# A helical minibinder for a haloarchaeal cold-shock domain

The surface this binder covers is an open face of the target's β-sheet, together with the loops and short helix at its rim. Aromatic side chains lie across the middle, with charged and polar ones around them. The target is a cold-shock domain (CSD) protein from Haloferacaceae, and the binder is a 74-residue helical miniprotein.

Target sequence: MSRDDFTAKAAMGQVKFYKPSEGYGFLKVLEPEGTDDVFFHISDYKTDNVHKGWWMQFDISKTRSGLKAVNMRRVSKPPESELFGKGFDY

Starting binder sequence: SEEDEEEELRDTIQGGLFAYERLAARNGLSERKVDRALERMREAAKSFNKDMSPAEIFDTFRRIFREVAAEEDQ

The two are predicted to dock like this:
Amino acid sequence: MSRDDFTAKAAMGQVKFYKPSEGYGFLKVLEPEGTDDVFFHISDYKTDNVHKGWWMQFDISKTRSGLKAVNMRRVSKPPESELFGKGFDY
Amino acid sequence: SEEDEEEELRDTIQGGLFAYERLAARNGLSERKVDRALERMREAAKSFNKDMSPAEIFDTFRRIFREVAAEEDQ
Repeated sequence: MSRDDFTAKAAMGQVKFYKPSEGYGFLKVLEPEGTDDVFFHISDYKTDNVHKGWWMQFDISKTRSGLKAVNMRRVSKPPESELFGKGFDY
Repeated sequence: SEEDEEEELRDTIQGGLFAYERLAARNGLSERKVDRALERMREAAKSFNKDMSPAEIFDTFRRIFREVAAEEDQ
């Protein structure tokens, strides 16, 4: 693979928070299970805004600072049966 | 709660590390300097606490970034 090795492709997670003044936020990952929170920067997303609670699909790239989302896009909320007991916002 | 405050601190530290890694790349710092800056920032972060504001944390990271950027590549 490339030097930007993808830890996961087509991961799914929920926006944990987004700080508009700073231009970054974190995603809480649903799939793959056991994945640490993933950083994103708004410049890596096609729109100028994201909101806490939105569901996203993204690839995960490893950087020196940790896990980063790339190729991020909004997706539909998963069925609530998949979220139960996992600490996501309904 | 204290758990929420600790998580916010961790999120702020991690956000800062990503921000300064991004800035270092845009300013053309060598890979050695990027690694050195991030290592010093992580070391400094061990003494951070939940009473520090994001601005104070980022000011510390900015100082470290400037110091490393000005150093020789040795």

All structures and binding effects here are computed, not measured. Each variant makes one swap in the running best and is compared with it.

## The edges of the interface

With E to G at position 31, the binder's predicted association with the target seems to improve. In helix 2, E31 lies against the target's R64 and forms a salt bridge with it, whereas glycine hardly reaches it. The contacts do not explain why losing a salt bridge should help, though the binder's D35 offers R64 another acidic partner. G31 joins the running best.

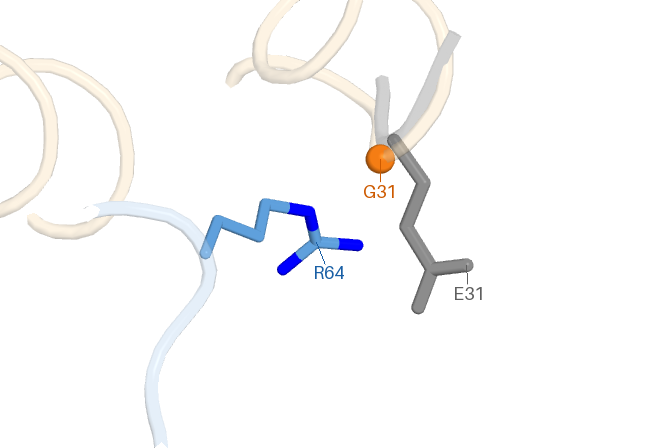
E to G at position 31 beside the target's R64, with the old side chain in gray, the new one in orange and target residues in blue. Only one of the repeated predictions is pictured each time, with dashes for its possible hydrogen bonds; a bond that most other predictions lack is treated as absent in the text.

T to L at position 12, in helix 1, seems to hurt predicted binding. The threonine grazes the target's K19 and Y24, while leucine keeps only the faint contact with K19. A larger, purely hydrophobic side chain apparently finds nothing useful here, and T12 stays.

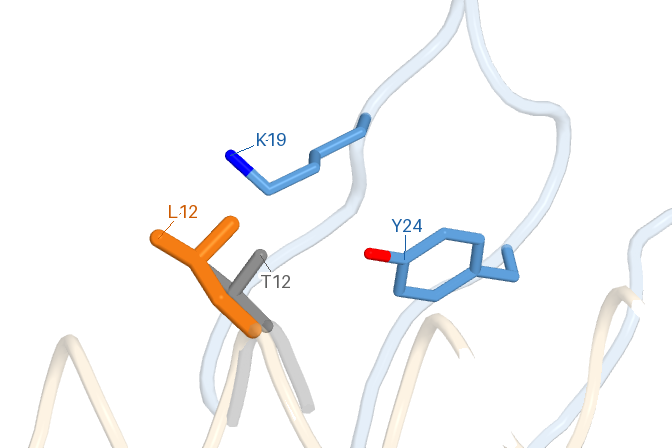
T to L at position 12, with the target's K19 and Y24.

## Helix 1 along the S65 loop and the K16 strand

The next variant models L to D at position 17, which appears to impair binding severely. L17 hydrogen-bonds through its backbone to the target's S65, and with aspartate no reliable binding arrangement emerges. Aspartate has the same backbone groups, so the likely loss is the hydrophobic, helix-favoring side chain that holds them in place.

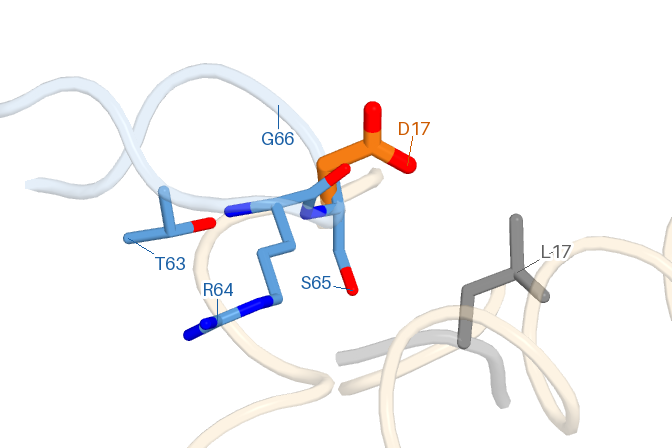
L to D at position 17, overlaid on the earlier design's pose, with the target's T63, R64, S65 and G66.

With E to Q at position 21, the binder's modeled hold on the target loosens sharply. E21 hydrogen-bonds to the target's T63 and S65 and to the backbone of R64 and S65, and it rests against R64. The glutamine variant cannot be placed with confidence. Although the two are similar in shape, an amide replaces one accepting oxygen with a donor and removes the charge, which probably spoils the fit to this loop.

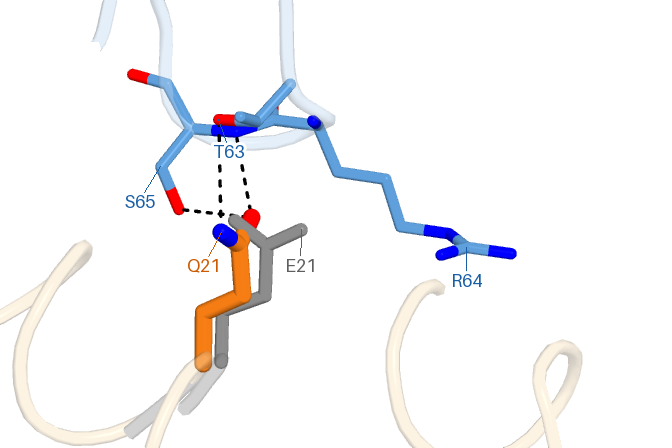
E to Q at position 21, with the target's T63, R64 and S65.

Changing E to T at position 7 gives a looser predicted hold. Near the start of helix 1, E7 lies along the target's K16 and forms a salt bridge with it, while the short, neutral threonine only brushes it. That pairing seems to be worth more than relief from the nearby like charge of the target's D37.

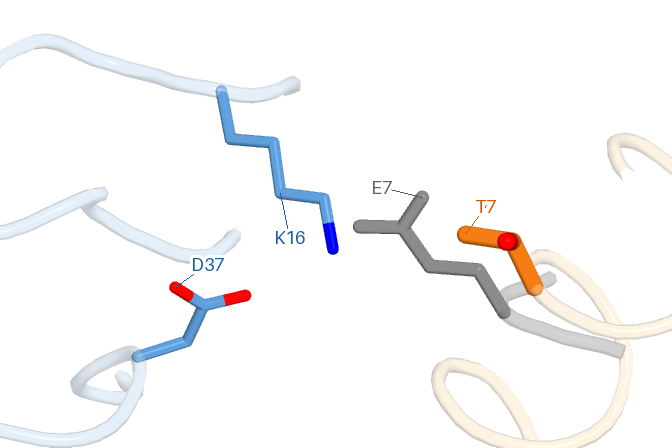
E to T at position 7, with the target's K16 and D37.

With T to S at position 12, the modeled association seems to deteriorate. Serine keeps the hydroxyl but lacks the methyl group, and the light contacts with the target's K19 and Y24 disappear. Since leucine also falls short, threonine's particular mix of size and polarity may matter, though such faint contacts are thin evidence.

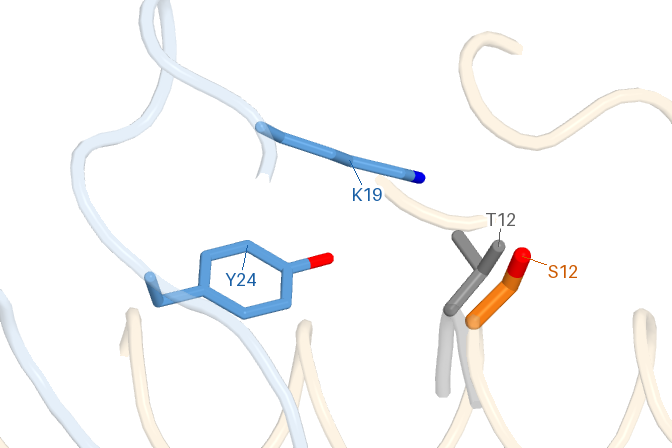
T to S at position 12, with the target's K19 and Y24.

E to K at position 7 seems to hurt predicted binding badly. The glutamate's salt bridge to the target's K16 is no longer possible, and the complex has no dependable pose. Lysine would put one positive charge beside another, a plausible reason for it to fare worse than threonine.

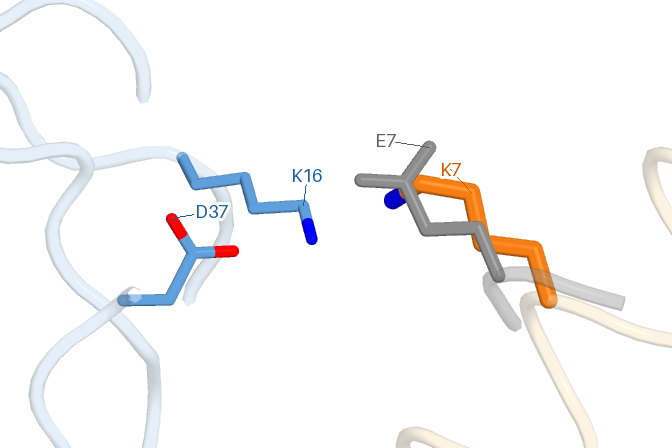
E to K at position 7, with the target's K16 and D37.

## Packing around R64 and the aromatic patch

In the model, V to D at position 34 appears to impair binding greatly. This helix 2 valine sits against the target's R64, and with aspartate the binder's placement becomes uncertain. An acid next to an arginine looks attractive, but the site probably needs a nonpolar surface for the arginine to lie on.

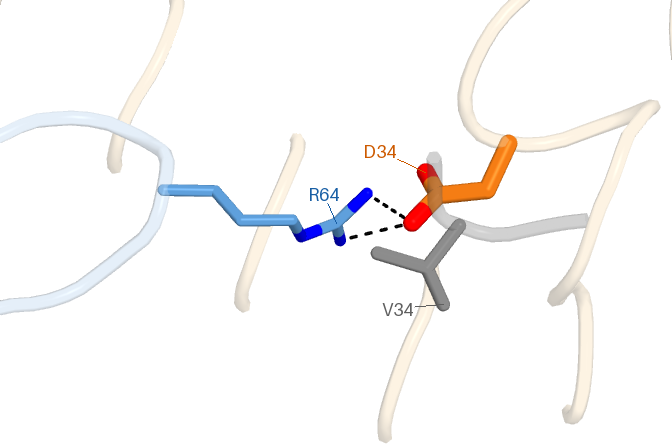
V to D at position 34, with the target's R64.

With F to A at position 18, the computed hold becomes far looser. From the middle of helix 1, F18 nestles against the target's F26, F39, S65, G66 and L67. The alanine variant yields no convincing complex. A methyl group cannot fill the space of a ring, so the swap probably hollows out the hydrophobic center of the interface.

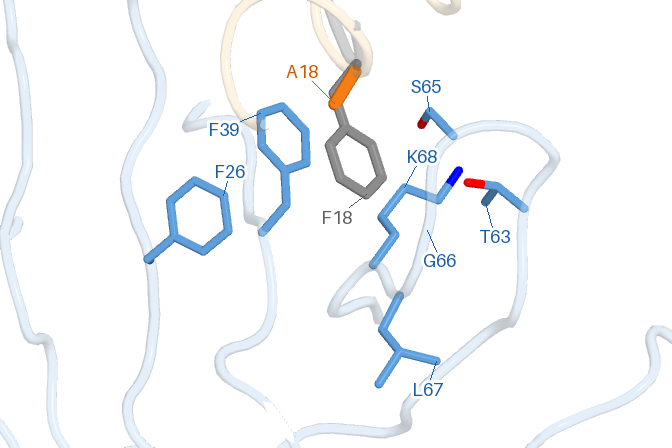
F to A at position 18, with the target's F26, F39, T63, S65, G66, L67 and K68.

## The ends of helix 1

Swapping E to Q at position 7 loosens the predicted hold a great deal. Glutamine has the reach of glutamate, yet it loses the salt bridge and makes only glancing contact with the target's K16. Together with threonine and lysine, this points to negative charge as the useful feature. The contacts do not show why glutamine costs more than threonine.

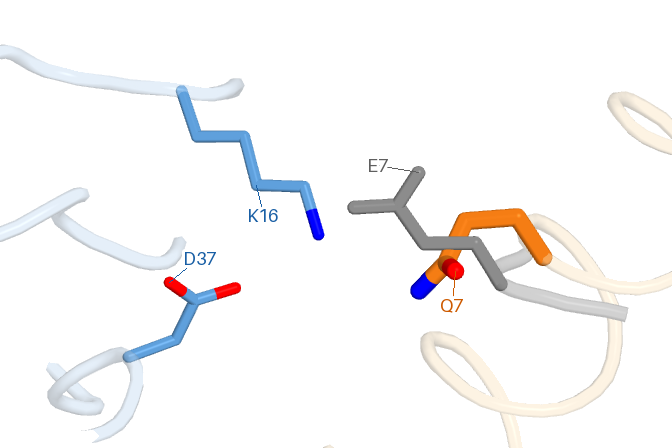
E to Q at position 7, with the target's K16 and D37.

With R to K at position 22, the predicted association deteriorates steeply. R22 lies against the target's H41 and hydrogen-bonds to S43, whereas lysine makes only a hydrogen bond to H41. Positive charge alone is evidently not enough, and the lost packing against the histidine ring may be what counts.

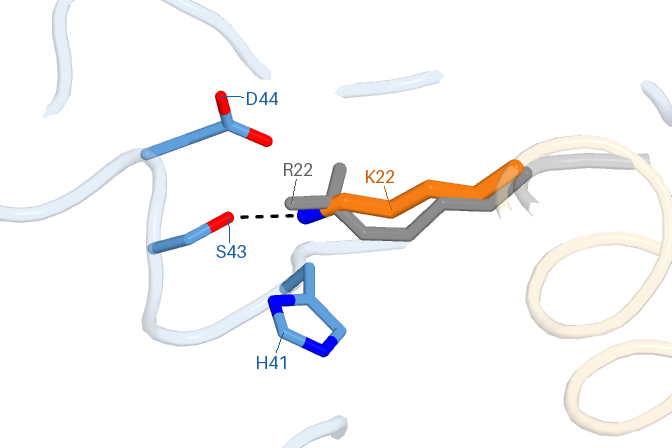
R to K at position 22, with the target's H41, S43 and D44.

E to A at position 5 seems to hurt modeled binding. Neither side chain makes lasting contact with the target, so the interface offers no explanation. The running best still differs from the start only by G31.

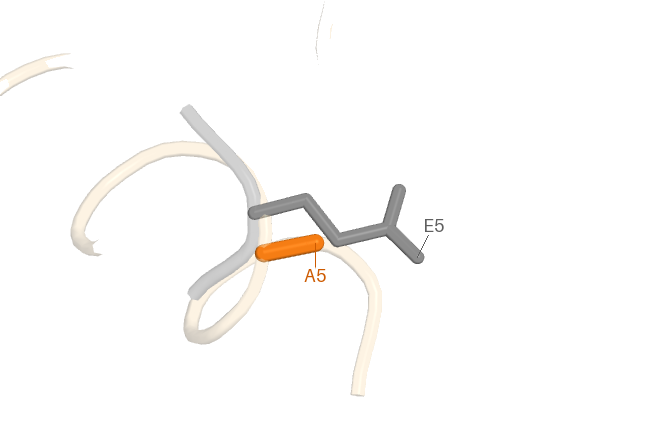
E to A at position 5, with no target residue near enough to draw.

## The S65 loop and the face of the sheet

Modeled next is L to Q at position 17, which appears to impair binding heavily. The leucine's backbone bonds to the target's S65, but the glutamine variant, like the aspartate one, has no trustworthy pose. Glutamine is neutral and comfortable in helices, so the loss of hydrophobic character is the more likely shared cause.

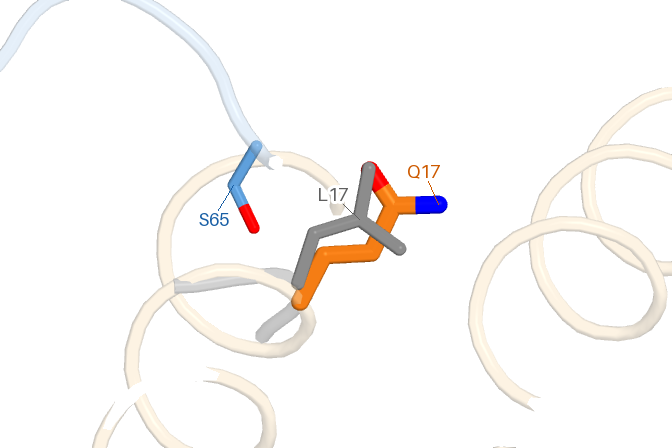
L to Q at position 17, overlaid on the earlier design's pose, with the target's S65.

With P to Y at position 54, the predicted hold is essentially unchanged. The proline, in helix 3, just skims the target's K19. Tyrosine settles against K19 and E22 and hydrogen-bonds to Y24, but these additions at the rim bring no net gain, and P54 is retained.

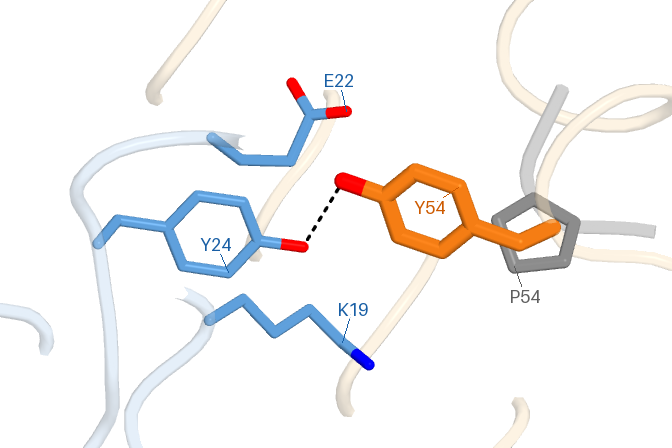
P to Y at position 54, with the target's K19, E22 and Y24.

Changing Q to R at position 14, in helix 1, makes the predicted hold tighter. Glutamine rests on the target's F26 and hydrogen-bonds to the backbone of S65. Arginine gives up that bond but stays on F26 and forms salt bridges with D36 and D37. Pairing with this acidic loop seems to outweigh the proximity of the target's positive K16, and R14 joins G31 in the running best.

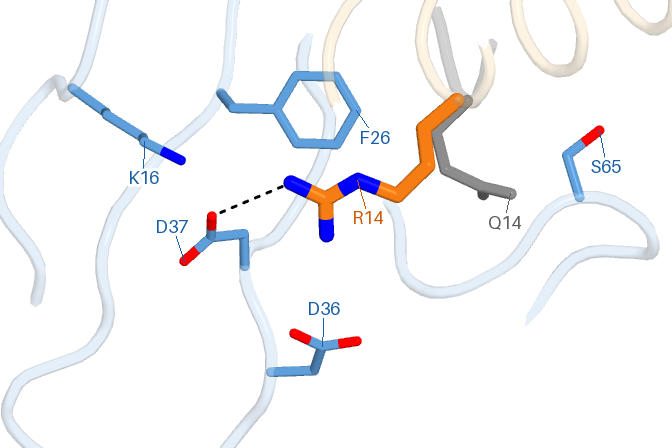
Q to R at position 14, with the target's K16, F26, D36, D37 and S65.

With E to R at position 21, the computed association deteriorates drastically. Glutamate's hydrogen bonds to the target's T63, R64 and S65 give way to a complex with no settled arrangement. Arginine is a bulky donor with the same charge as R64. Read alongside the glutamine variant, this suggests that the loop specifically needs a carboxylate.

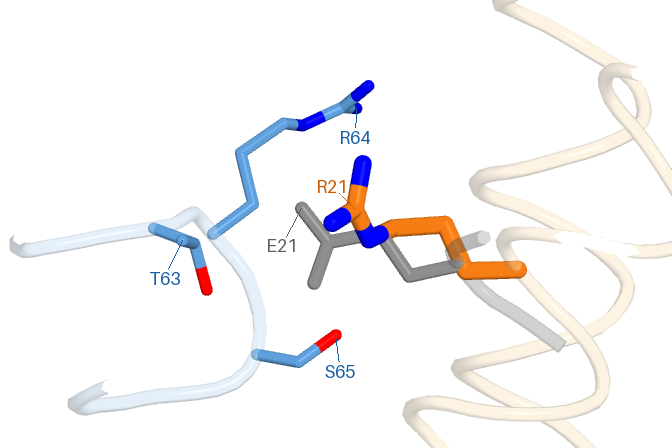
E to R at position 21, with the target's T63, R64 and S65.

A to I at position 19 seems to help predicted binding. The alanine, in helix 1, has no persistent contact with the target, whereas isoleucine reaches the ring of its Y24. The extra nonpolar bulk probably extends the hydrophobic contact around the binder's F18. I19 is carried forward with G31 and R14.

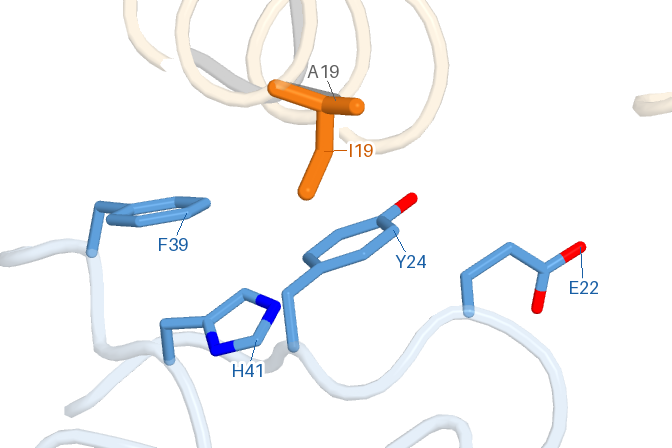
A to I at position 19, with the target's E22, Y24, F39 and H41.

When R to M at position 22 is modeled, it appears to leave binding about the same. In the running best, R22 lies on the target's H41, hydrogen-bonds to S43 and forms a salt bridge with D44, though it is near the like-charged K68. Methionine trades the polar contacts for packing against F39 as well as H41. Elsewhere, the binder's I19 gains contact with F39 and its R26 bonds to S43, while its R14 loses the bridge to D36. These shifts may cancel out. Unlike lysine, methionine preserves the packing on H41, but R22 stays.

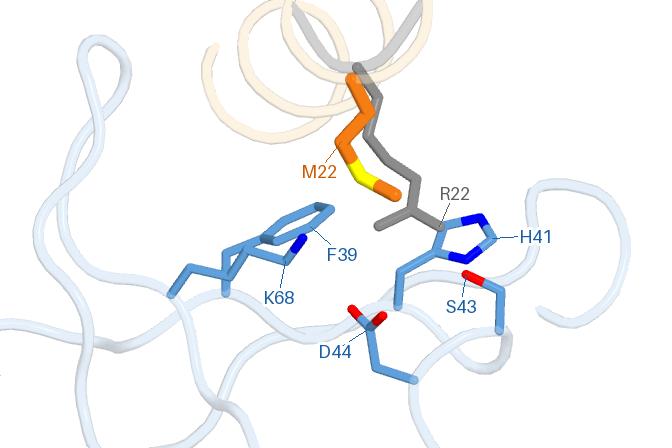
R to M at position 22, with the target's F39, H41, S43, D44 and K68.

## The resulting complex

The best design overall combines E to G at position 31, Q to R at position 14 and A to I at position 19. It is predicted to bind far better than the starting design, with a confidently modeled interface. In that model the binder's T12 also hydrogen-bonds to the target's K19, and its F58 lies against E22 and Y24.

Final binder sequence: SEEDEEEELRDTIRGGLFIYERLAARNGLSGRKVDRALERMREAAKSFNKDMSPAEIFDTFRRIFREVAAEEDQ

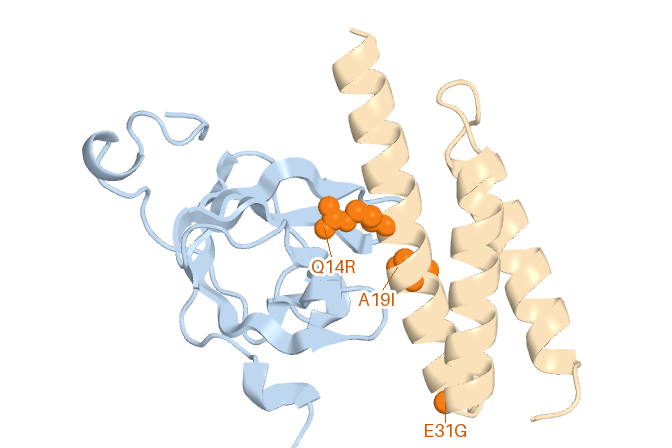
The whole final complex, with the target in pale blue, the binder in pale orange and the side chains that differ from the start as orange spheres.

## What this target wants

The predictions favor a hydrophobic center on helix 1, with a large ring at binder position 18 against the target's F26 and F39, isoleucine at 19 against Y24, and leucine at 17. The target's loop from T63 to S65 prefers glutamate at binder position 21, with nonpolar valine at 34 beside R64.

Around this center, the models favor glutamate at binder position 7 for the target's K16 and arginine at 14 for its D36 and D37. Position 22 suits a long side chain that packs on the target's H41, either arginine or methionine. Threonine at 12, glycine at 31 and glutamate at 5 are also preferred, for less clear reasons.

The swaps to avoid, by these predictions, are shrinking position 18, making 17 or 34 polar, neutralizing or reversing the charge at 7 or 21, and placing lysine at 22. Chemical similarity is no guarantee of a safe swap here, and extra contacts at the rim need not improve predicted binding.